# Shaping a helical minibinder against HDDC2

The site on the 5'-deoxynucleotidase HDDC2 poses a problem of mixed chemistry. Valines, leucines and isoleucines lie among charged side chains and exposed backbone, so a binder has to cover greasy surface without stranding polar groups away from water. The binder here has 64 residues and approaches the site with two helices.

Target sequence: MEISQLFEFMELVGRLKHMKRTGWVRLGINDPESIAGHMYRMALLATLVDTKENIDKAKVMEMALVHDLAEAIVGDITPHCGVSVEEKHRLEDDAMIEISKLLGNKGPDTLKLFREYELRESPEAKYVKDLDRLDLIMQAYEYEKRDQRSGQLDEFFSETPKISHPLLSKVANEIMIRRAAAIASSTITH

Starting binder: MTPREKELRRLLLAELERLLARQQRARMRILRSGLSPRERERLYEEANERFWAADDRAYERYGR

Backbone model:
């Protein structure tokens, strides 16, 4: 790996530390989380996988860190952008090919992890997708509390029943219980 | 919220959707242009500055 390529990669990743997630921006969420913040919490939560499970812990931690790298180049593409799902996949894959060239002999493995995540077929990819969903609903719950918007971010909680991993589903259900209590207590203020 | 406050919120969110769509279209044009990564980054930074300036103006107009 050349030093100049490593610097270019560091600068590119640094953009994720400042790029705000579009889902929050479009809803007027003040000071919303960065893409990197989302990826960080996912990777940390990946350490919760039970050693008895047939899931590679190190792989899911790395996959969580890789899954949104393409956004440093293509941005956080949403359905509202007028870009088809197929074109989004192509743009993100092209971006990951570009990024992989900065990583020397690590590049092929990084690209493979991204593509594995996109396929959603392996146990690791399914687990990381569930982490993505869990982080989203946790963040929505936190924003409803922080901004006194109880019940106003309903659209994000439709992800809850899609979480299939037993531990993550239990955590998601706990989030839903706490949210319901917060909504009930806020009916006087809303 | 009063009916007036609900209407202002609706207008703000509609404006934010428009601004985001415009920014993403600009990003797509830059991606498809064949420019070097360095040139793309410069243009992305300029587009991002315009977005946040417009975002500030939307909040000034519709309030939060």
């Amino acid at each position: 790996m050349e030093i100049s390529q490593l610097f270019e990669f560091m600068e590119l990743v640094g953009r994720l530390k400042h790029m705000k997630r579009t889902g929050w921006v479009r809803l007027g969420i003040n000071d919303p989380e960065s893409i990197a913040g989302h990826m960080y919490r996912m990777a940390l939560l990946a350490t919760l996988v039970d050693t008895k499970e047939n899931i590679d812990k190190a792989k899911v931690m790395e996959m969580a860190l890789v899954h949104d790298l393409a956004e440093a180049i293509v941005g956080d593409i949403t359905p509202h952008c007028g870009v088809s799902v197929e074109e989004k996949h192509r743009l993100e894959d092209d971006a990951m090919i570009e990024i992989s060239k900065l990583l020397g002999n690590k590049g092929p493995d990084t690209l493979k992890l991204f593509r594995e995540y996109e396929l959603r077929e392996s146990p690791e990819a399914k687990y990381v997708k569930d982490l993505d969903r869990l982080d989203l609903i946790m963040q929505a719950y936190e924003y409803e509390k922080r901004d006194q918007r109880s019940g106003q971010l309903d659209e994000f909680f439709s992800e809850t029943p899609k979480i299939s991993h037993p531990l993550l589903s239990k955590v998601a259900n706990e989030i839903m219980i706490r949210r319901a209590a917060a909504i009930a207590s806020s009916t006087i203020t809303h | 919220m009063t009916p007036r406050e609900k209407e202002l919120r609706r207008l703000l969110l509609a404006e934010l959707e428009r601004l985001l769509a415009r920014q993403q279209r600009a990003r797509m044009r830059i991606l498809r242009s064949g420019l070097s990564p360095r040139e793309r980054e410069r243009l992305y930074e300029e587009a991002n500055e315009r977005f946040w300036a417009a975002d500030d103006r939307a909040y000034e107009r519709y309030g939060r």

All structures, and all verdicts on whether binding gains, suffers or holds steady, come from computation rather than measurement. Each mutant is made from and compared with the baseline, meaning the best design so far.

## 1. Leu20→Tyr

With Leu20→Tyr, the design is far less likely to bind, by the model. Leu20, on the binder's first helix, nestles against the target's Thr22, Val25 and Arg26. The mutant cannot be placed reliably, perhaps because the ring is too large for that space.

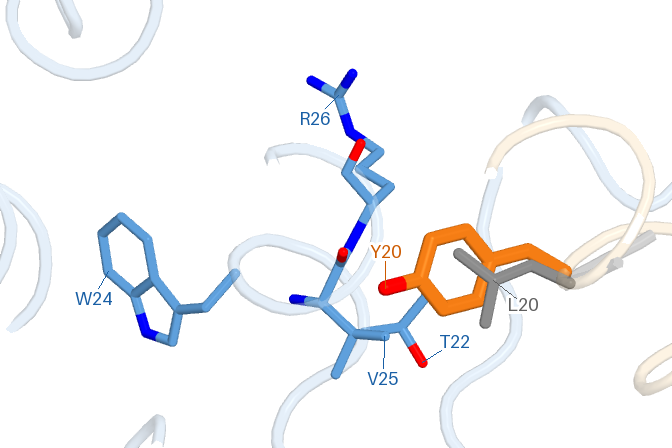
Leu20→Tyr overlaid on the baseline pose, with the old side chain gray, the new one orange, and target Thr22, Trp24, Val25 and Arg26 blue. Throughout, dashed lines are the polar contacts of just the one model drawn; the discussion ignores those that don't recur across predictions.

## 2. Leu20→Phe

Leu20→Phe is predicted to be very harmful, and again no dependable complex emerges. Phenylalanine lacks tyrosine's hydroxyl, so the shared aromatic bulk is the likelier trouble.

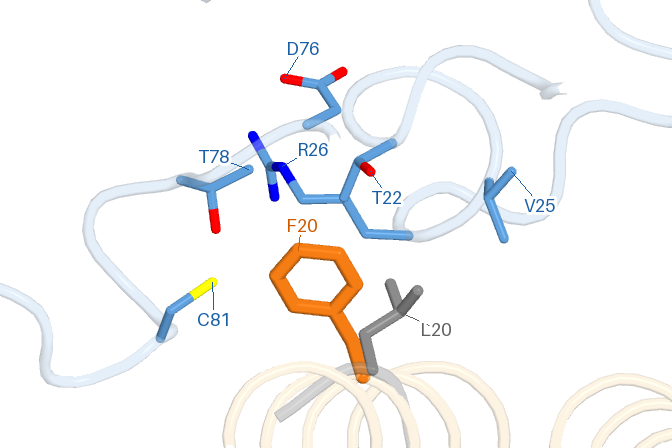
Leu20→Phe overlaid on the baseline pose, near target Thr22, Val25 and Arg26.

## 3. Leu16→Ile

The model rates Leu16→Ile as helpful, and it enters the baseline. Leucine at this first-helix position rests against target Arg26, while isoleucine also reaches Val25. Branching nearer the backbone may fit this surface more closely.

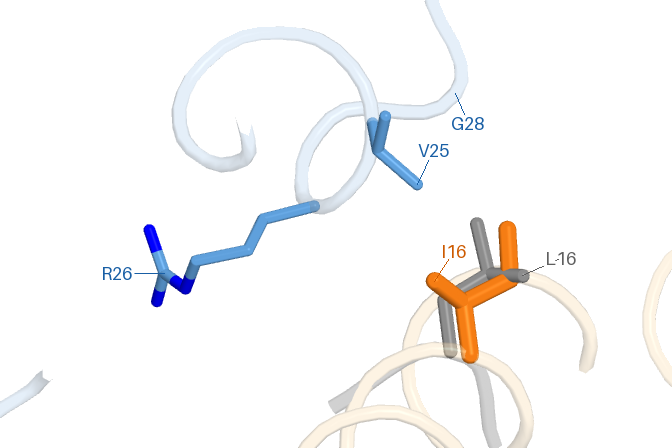
Leu16→Ile beside target Val25, Arg26 and Gly28.

## 4. Leu13→Ala

Binding becomes much less likely, by the model, with Leu13→Ala. Leu13 on the first helix meets target Leu27, and the mutant has no trustworthy placement. A methyl group is probably too short to preserve this hydrophobic pairing.

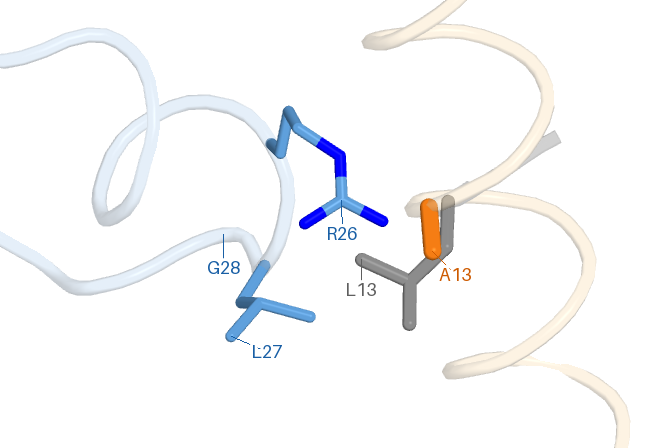
Leu13→Ala with target Arg26, Leu27 and Gly28.

## 5. Ile16→Tyr

Ile16→Tyr is predicted to be harmful. Isoleucine's fit against target Val25 and Arg26 gives way to an uncertain arrangement. As at binder position 20, a compact aliphatic group seems preferable to a ring.

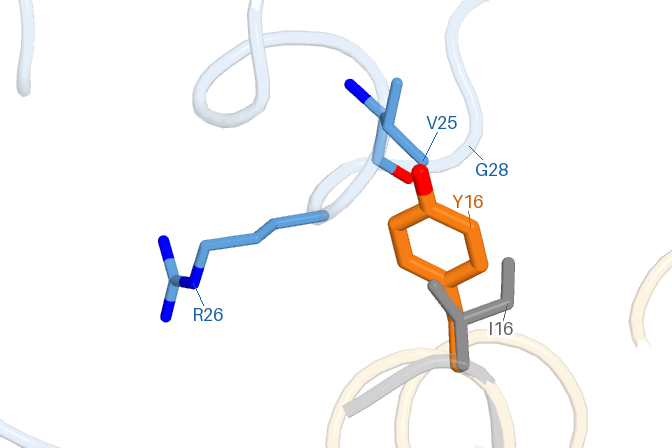
Ile16→Tyr superimposed on the baseline pose, with target Val25, Arg26 and Gly28.

## 6. Asp55→Tyr

The Asp55→Tyr mutant is more likely to bind, by the model, and becomes the baseline. Aspartate at this second-helix position has no lasting partner, whereas tyrosine lies against target Val25. Exchanging a charge for a ring plausibly covers more nonpolar surface.

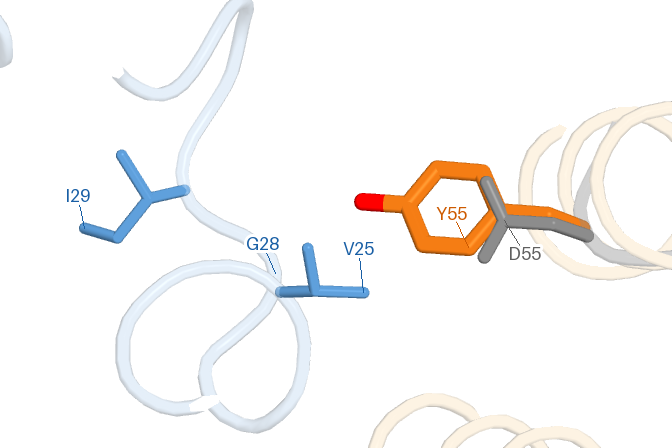
Asp55→Tyr near target Val25, Gly28 and Ile29.

## 7. Arg40→Tyr

The prediction for Arg40→Tyr is harmful. Arg40, on the second helix, forms a salt bridge with target Glu98. Tyrosine leans on target Ile73 instead, and binder Glu41 loses both its packing and its salt bridge with target Arg15. The new contact apparently cannot repay those losses.

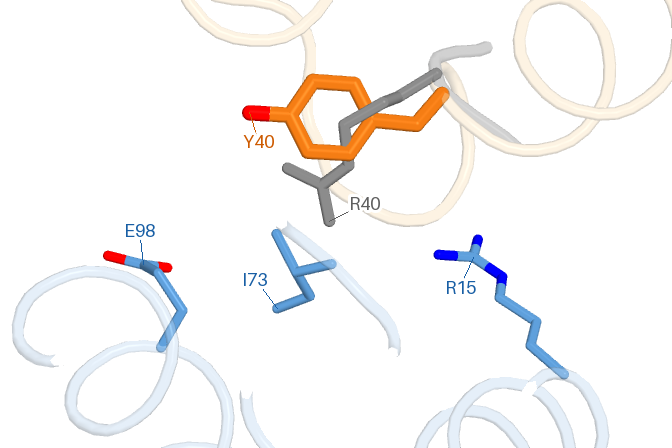
Arg40→Tyr with target Arg15, Ile73 and Glu98.

## 8. Tyr59→Lys

Tyr59→Lys is predicted to be helpful and is carried forward. Near the end of the second helix, lysine keeps tyrosine's hydrogen bond to the backbone of target Gly28 and adds one to Asn30. A flexible chain tipped with an amine seems well suited to this polar loop.

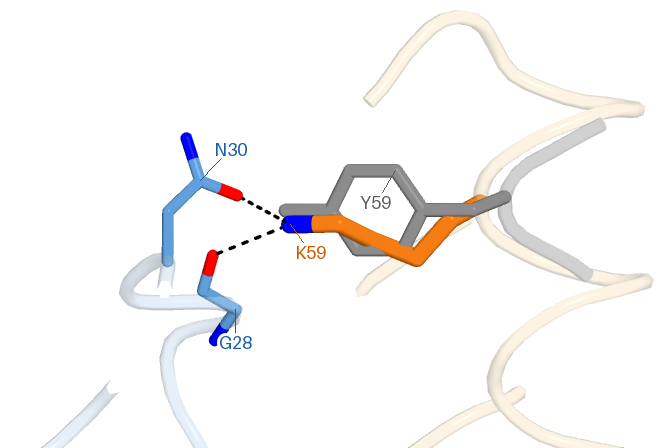
Tyr59→Lys beside target Gly28 and Asn30.

## 9. Glu41→Phe

Glu41→Phe comes out as harmless in the model, and the baseline stands. Glutamate on the second helix both lies along target Arg15 and pairs with its charge. Phenylalanine retains only the packing, which suggests that this salt bridge is dispensable.

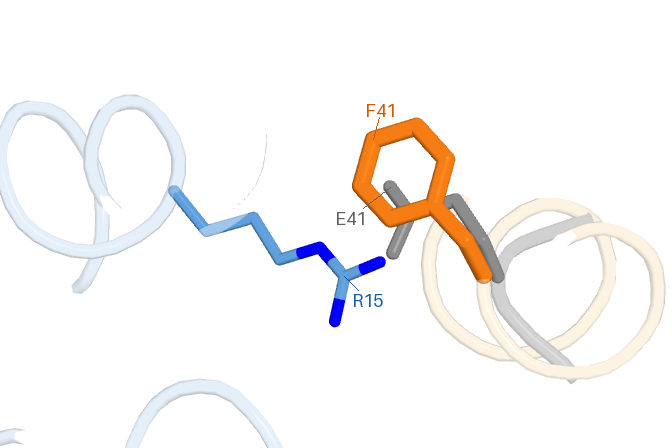
Glu41→Phe next to target Arg15.

## 10. Arg9→His

With Arg9→His, the design is about as likely to bind, by the model, so arginine stays. On the first helix, Arg9 hydrogen-bonds to the backbone of target Leu27 but sits near the positive Arg149 of the target. Histidine only grazes both, so the lost bond and the eased repulsion may cancel.

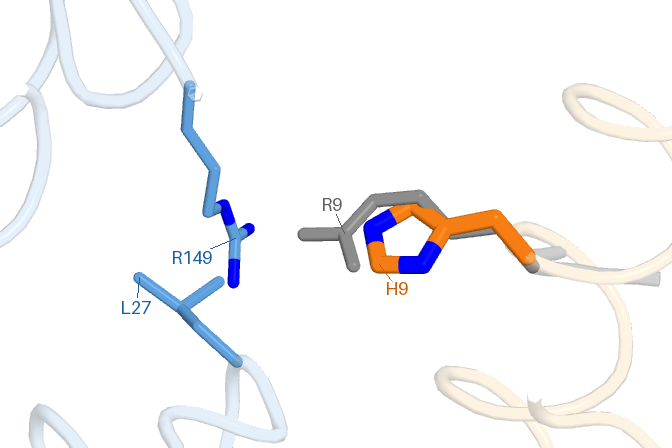
Arg9→His with target Leu27 and Arg149.

## 11. Glu41→Asp

Glu41→Asp is predicted to be harmless and is not adopted. The shorter acid preserves the packing and salt bridge with target Arg15. Elsewhere, binder Arg40 gains contact with target Ile73, while binder Glu17 loses its salt bridge to target Arg26, with no evident net effect.

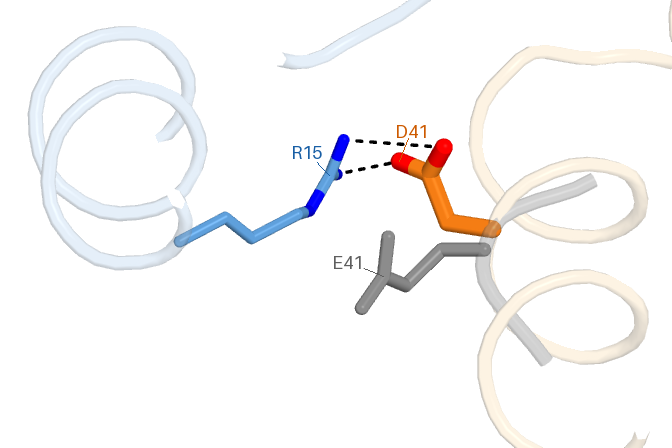
Glu41→Asp beside target Arg15.

## 12. Arg27→Asn, Glu41→Ala and Arg64→Glu

Together, Arg27→Asn, Glu41→Ala and Arg64→Glu make binding less likely, by the model. Position 27 on the first helix lets go of target Gly75, and position 41 of target Arg15. The binder's new terminal glutamate merely brushes target Asn30. Lost packing is a reasonable explanation, but no single replacement can be blamed.

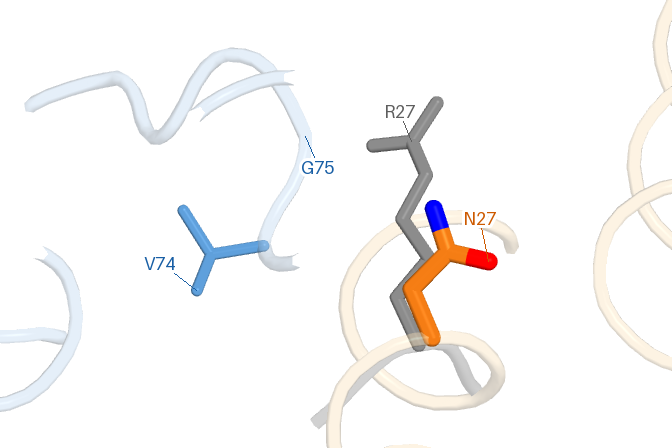
Arg27→Asn near target Val74 and Gly75.

## 13. Gln24→Val, Arg32→Asn and Tyr55→Val

The combination of Gln24→Val, Arg32→Asn and Tyr55→Val is predicted to be very harmful. On the baseline's first helix, Gln24 skims target Val74, Ile77 and Cys81, and Arg32 pairs with target Glu87. On the second, Tyr55 covers target Val25. The mutant cannot be positioned with confidence, and the individual effects remain unresolved.

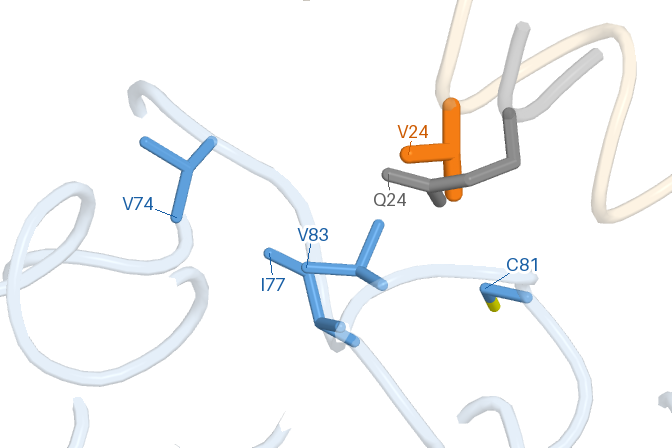
Gln24→Val among target Val74, Ile77, Cys81 and Val83.

## 14. Arg40→Trp

By the model, Arg40→Trp leaves the design far less likely to bind. No convincing complex forms, and tryptophan cannot supply arginine's salt bridge to target Glu98. Since tyrosine also fares poorly, this position probably needs positive charge, a slender chain, or both.

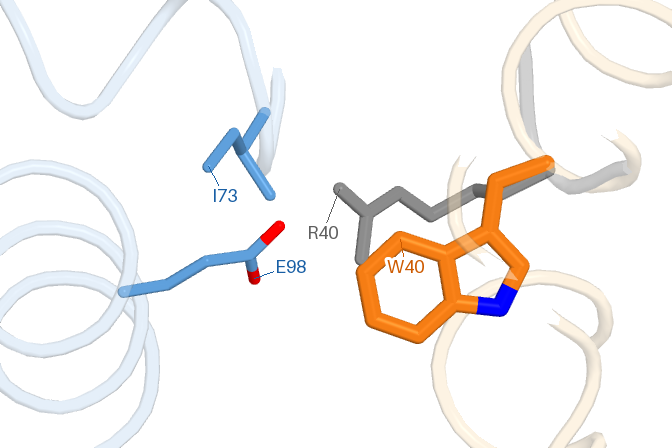
Arg40→Trp overlaid on the baseline pose, with target Ile73 and Glu98.

## 15. Met28→Glu

Met28→Glu is strongly harmful in the prediction. Methionine on the first helix touches target Ile77, whereas glutamate finds no stable partner and the binder sits differently. The cost of drawing a carboxylate out of water beside a hydrophobic patch could account for this.

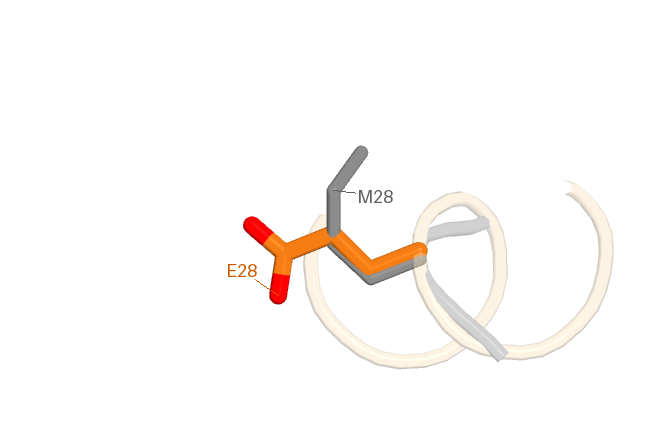
Met28→Glu, with the baseline binder superimposed on the mutant's pose.

## 16. Glu41→Tyr

Glu41→Tyr leaves predicted binding essentially unchanged, and the baseline is retained. Like phenylalanine, tyrosine lies against target Arg15 without a salt bridge. The link between binder Glu17 and target Arg26 also disappears, again at no apparent cost.

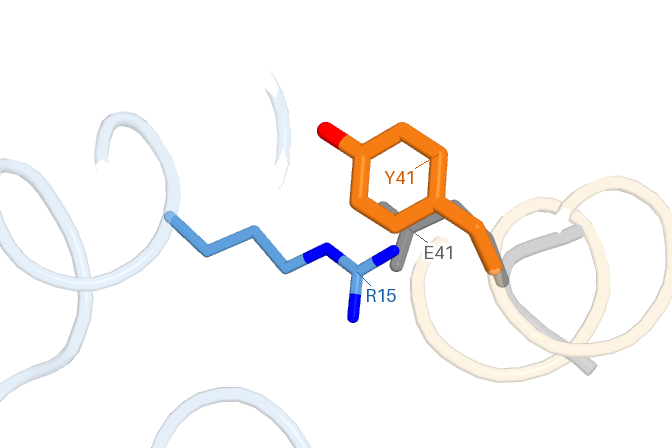
Glu41→Tyr alongside target Arg15.

## 17. Gln24→Phe, Pro37→Leu and Glu41→Leu

The mutant carrying Gln24→Phe, Pro37→Leu and Glu41→Leu is more likely to bind, by the model, and all three replacements are kept. Where glutamine makes only glancing contact, Phe24 settles against target Ile77, Cys81 and Val83. Early in the second helix, Leu37 trades proline's faint contact with target Glu8 and Glu98 for packing against Ile73. Leu41 gives up the salt bridge but touches target Leu12 as well as Arg15.

Broader hydrophobic coverage probably outweighs a new approach between the like charges of binder Arg27 and target Arg15. The credit belongs to the replacements as a group.

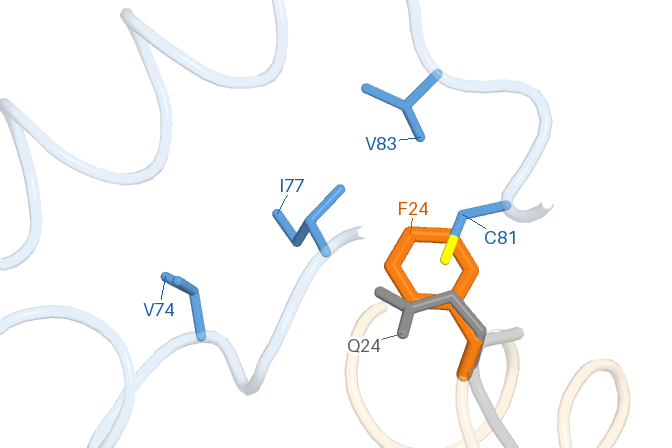
Gln24→Phe among target Val74, Ile77, Cys81 and Val83.

## 18. Ile16→Ala, Phe24→Ser and Tyr55→Arg

Combining Ile16→Ala, Phe24→Ser and Tyr55→Arg is predicted to be very harmful. Ala16 hardly reaches target Val25 and Arg26, where isoleucine rests against the latter. Ser24 keeps target Cys81 but loses Ile77 and Val83. Tyr55 is only lightly engaged in this baseline, and arginine there just grazes target Gly28.

Binder Arg27 and Lys59 also lose their hydrogen bonds to the target's backbone, and Arg27 parts from target Val74. New packing by binder Glu17, Leu20 and Met28 apparently fails to compensate, though each replacement's share of the damage is unknown.

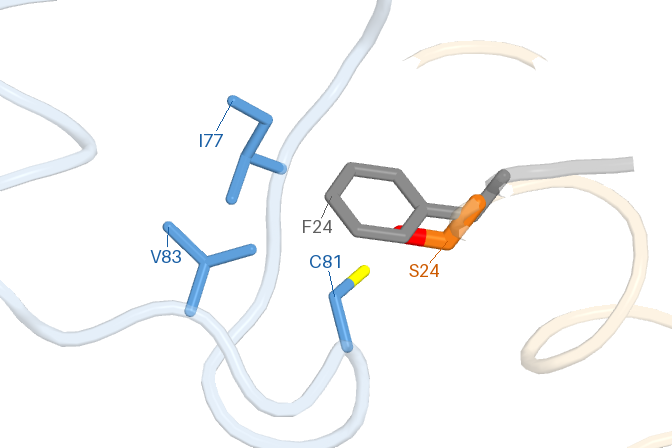
Phe24→Ser with target Ile77, Cys81 and Val83.

## The best design

The best design is mutant 17, which is far more likely to bind than the start, by the model. It carries Leu16→Ile, Gln24→Phe, Pro37→Leu, Glu41→Leu, Asp55→Tyr and Tyr59→Lys, and its interface is predicted with confidence.

Final sequence: MTPREKELRRLLLAEIERLLARQFRARMRILRSGLSLRERLRLYEEANERFWAAYDRAKERYGR

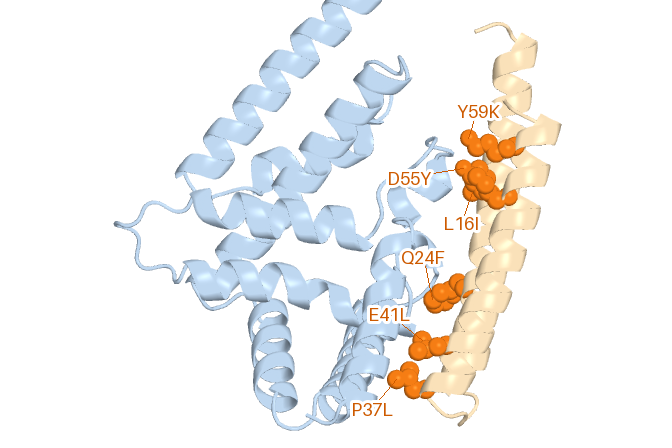
The whole final complex, with the target pale blue, the binder pale orange, and side chains that differ from the start as orange spheres.

## What this target wants

Along the target's stretch from Thr22 to Leu27, the predictions favor medium-sized aliphatic side chains on the binder: Leu13, Ile16 and Leu20. Binder Phe51 and Trp52 also cover target Val25, although neither is varied here. Tyrosine is preferred to aspartate at binder position 55, but its faint contact in the final complex leaves the reason uncertain.

From target Ile73 to Val83, the predictions favor hydrophobic partners. Binder Phe24 and Leu37 serve here, supported as a set with Leu41 near target Leu12, and methionine is much preferred to glutamate at position 28.

The polar residues with the best support are binder Arg40, facing target Glu98, and binder Lys59, bonding to target Gly28 and Asn30. Binder Arg27 and Arg32 may matter too, but they change only in combinations. Positions 9 and 41 tolerate every single replacement tried.

The predictions argue against aromatic rings at binder positions 16, 20 and 40, against trimming position 13 to alanine, and against an acid at position 28.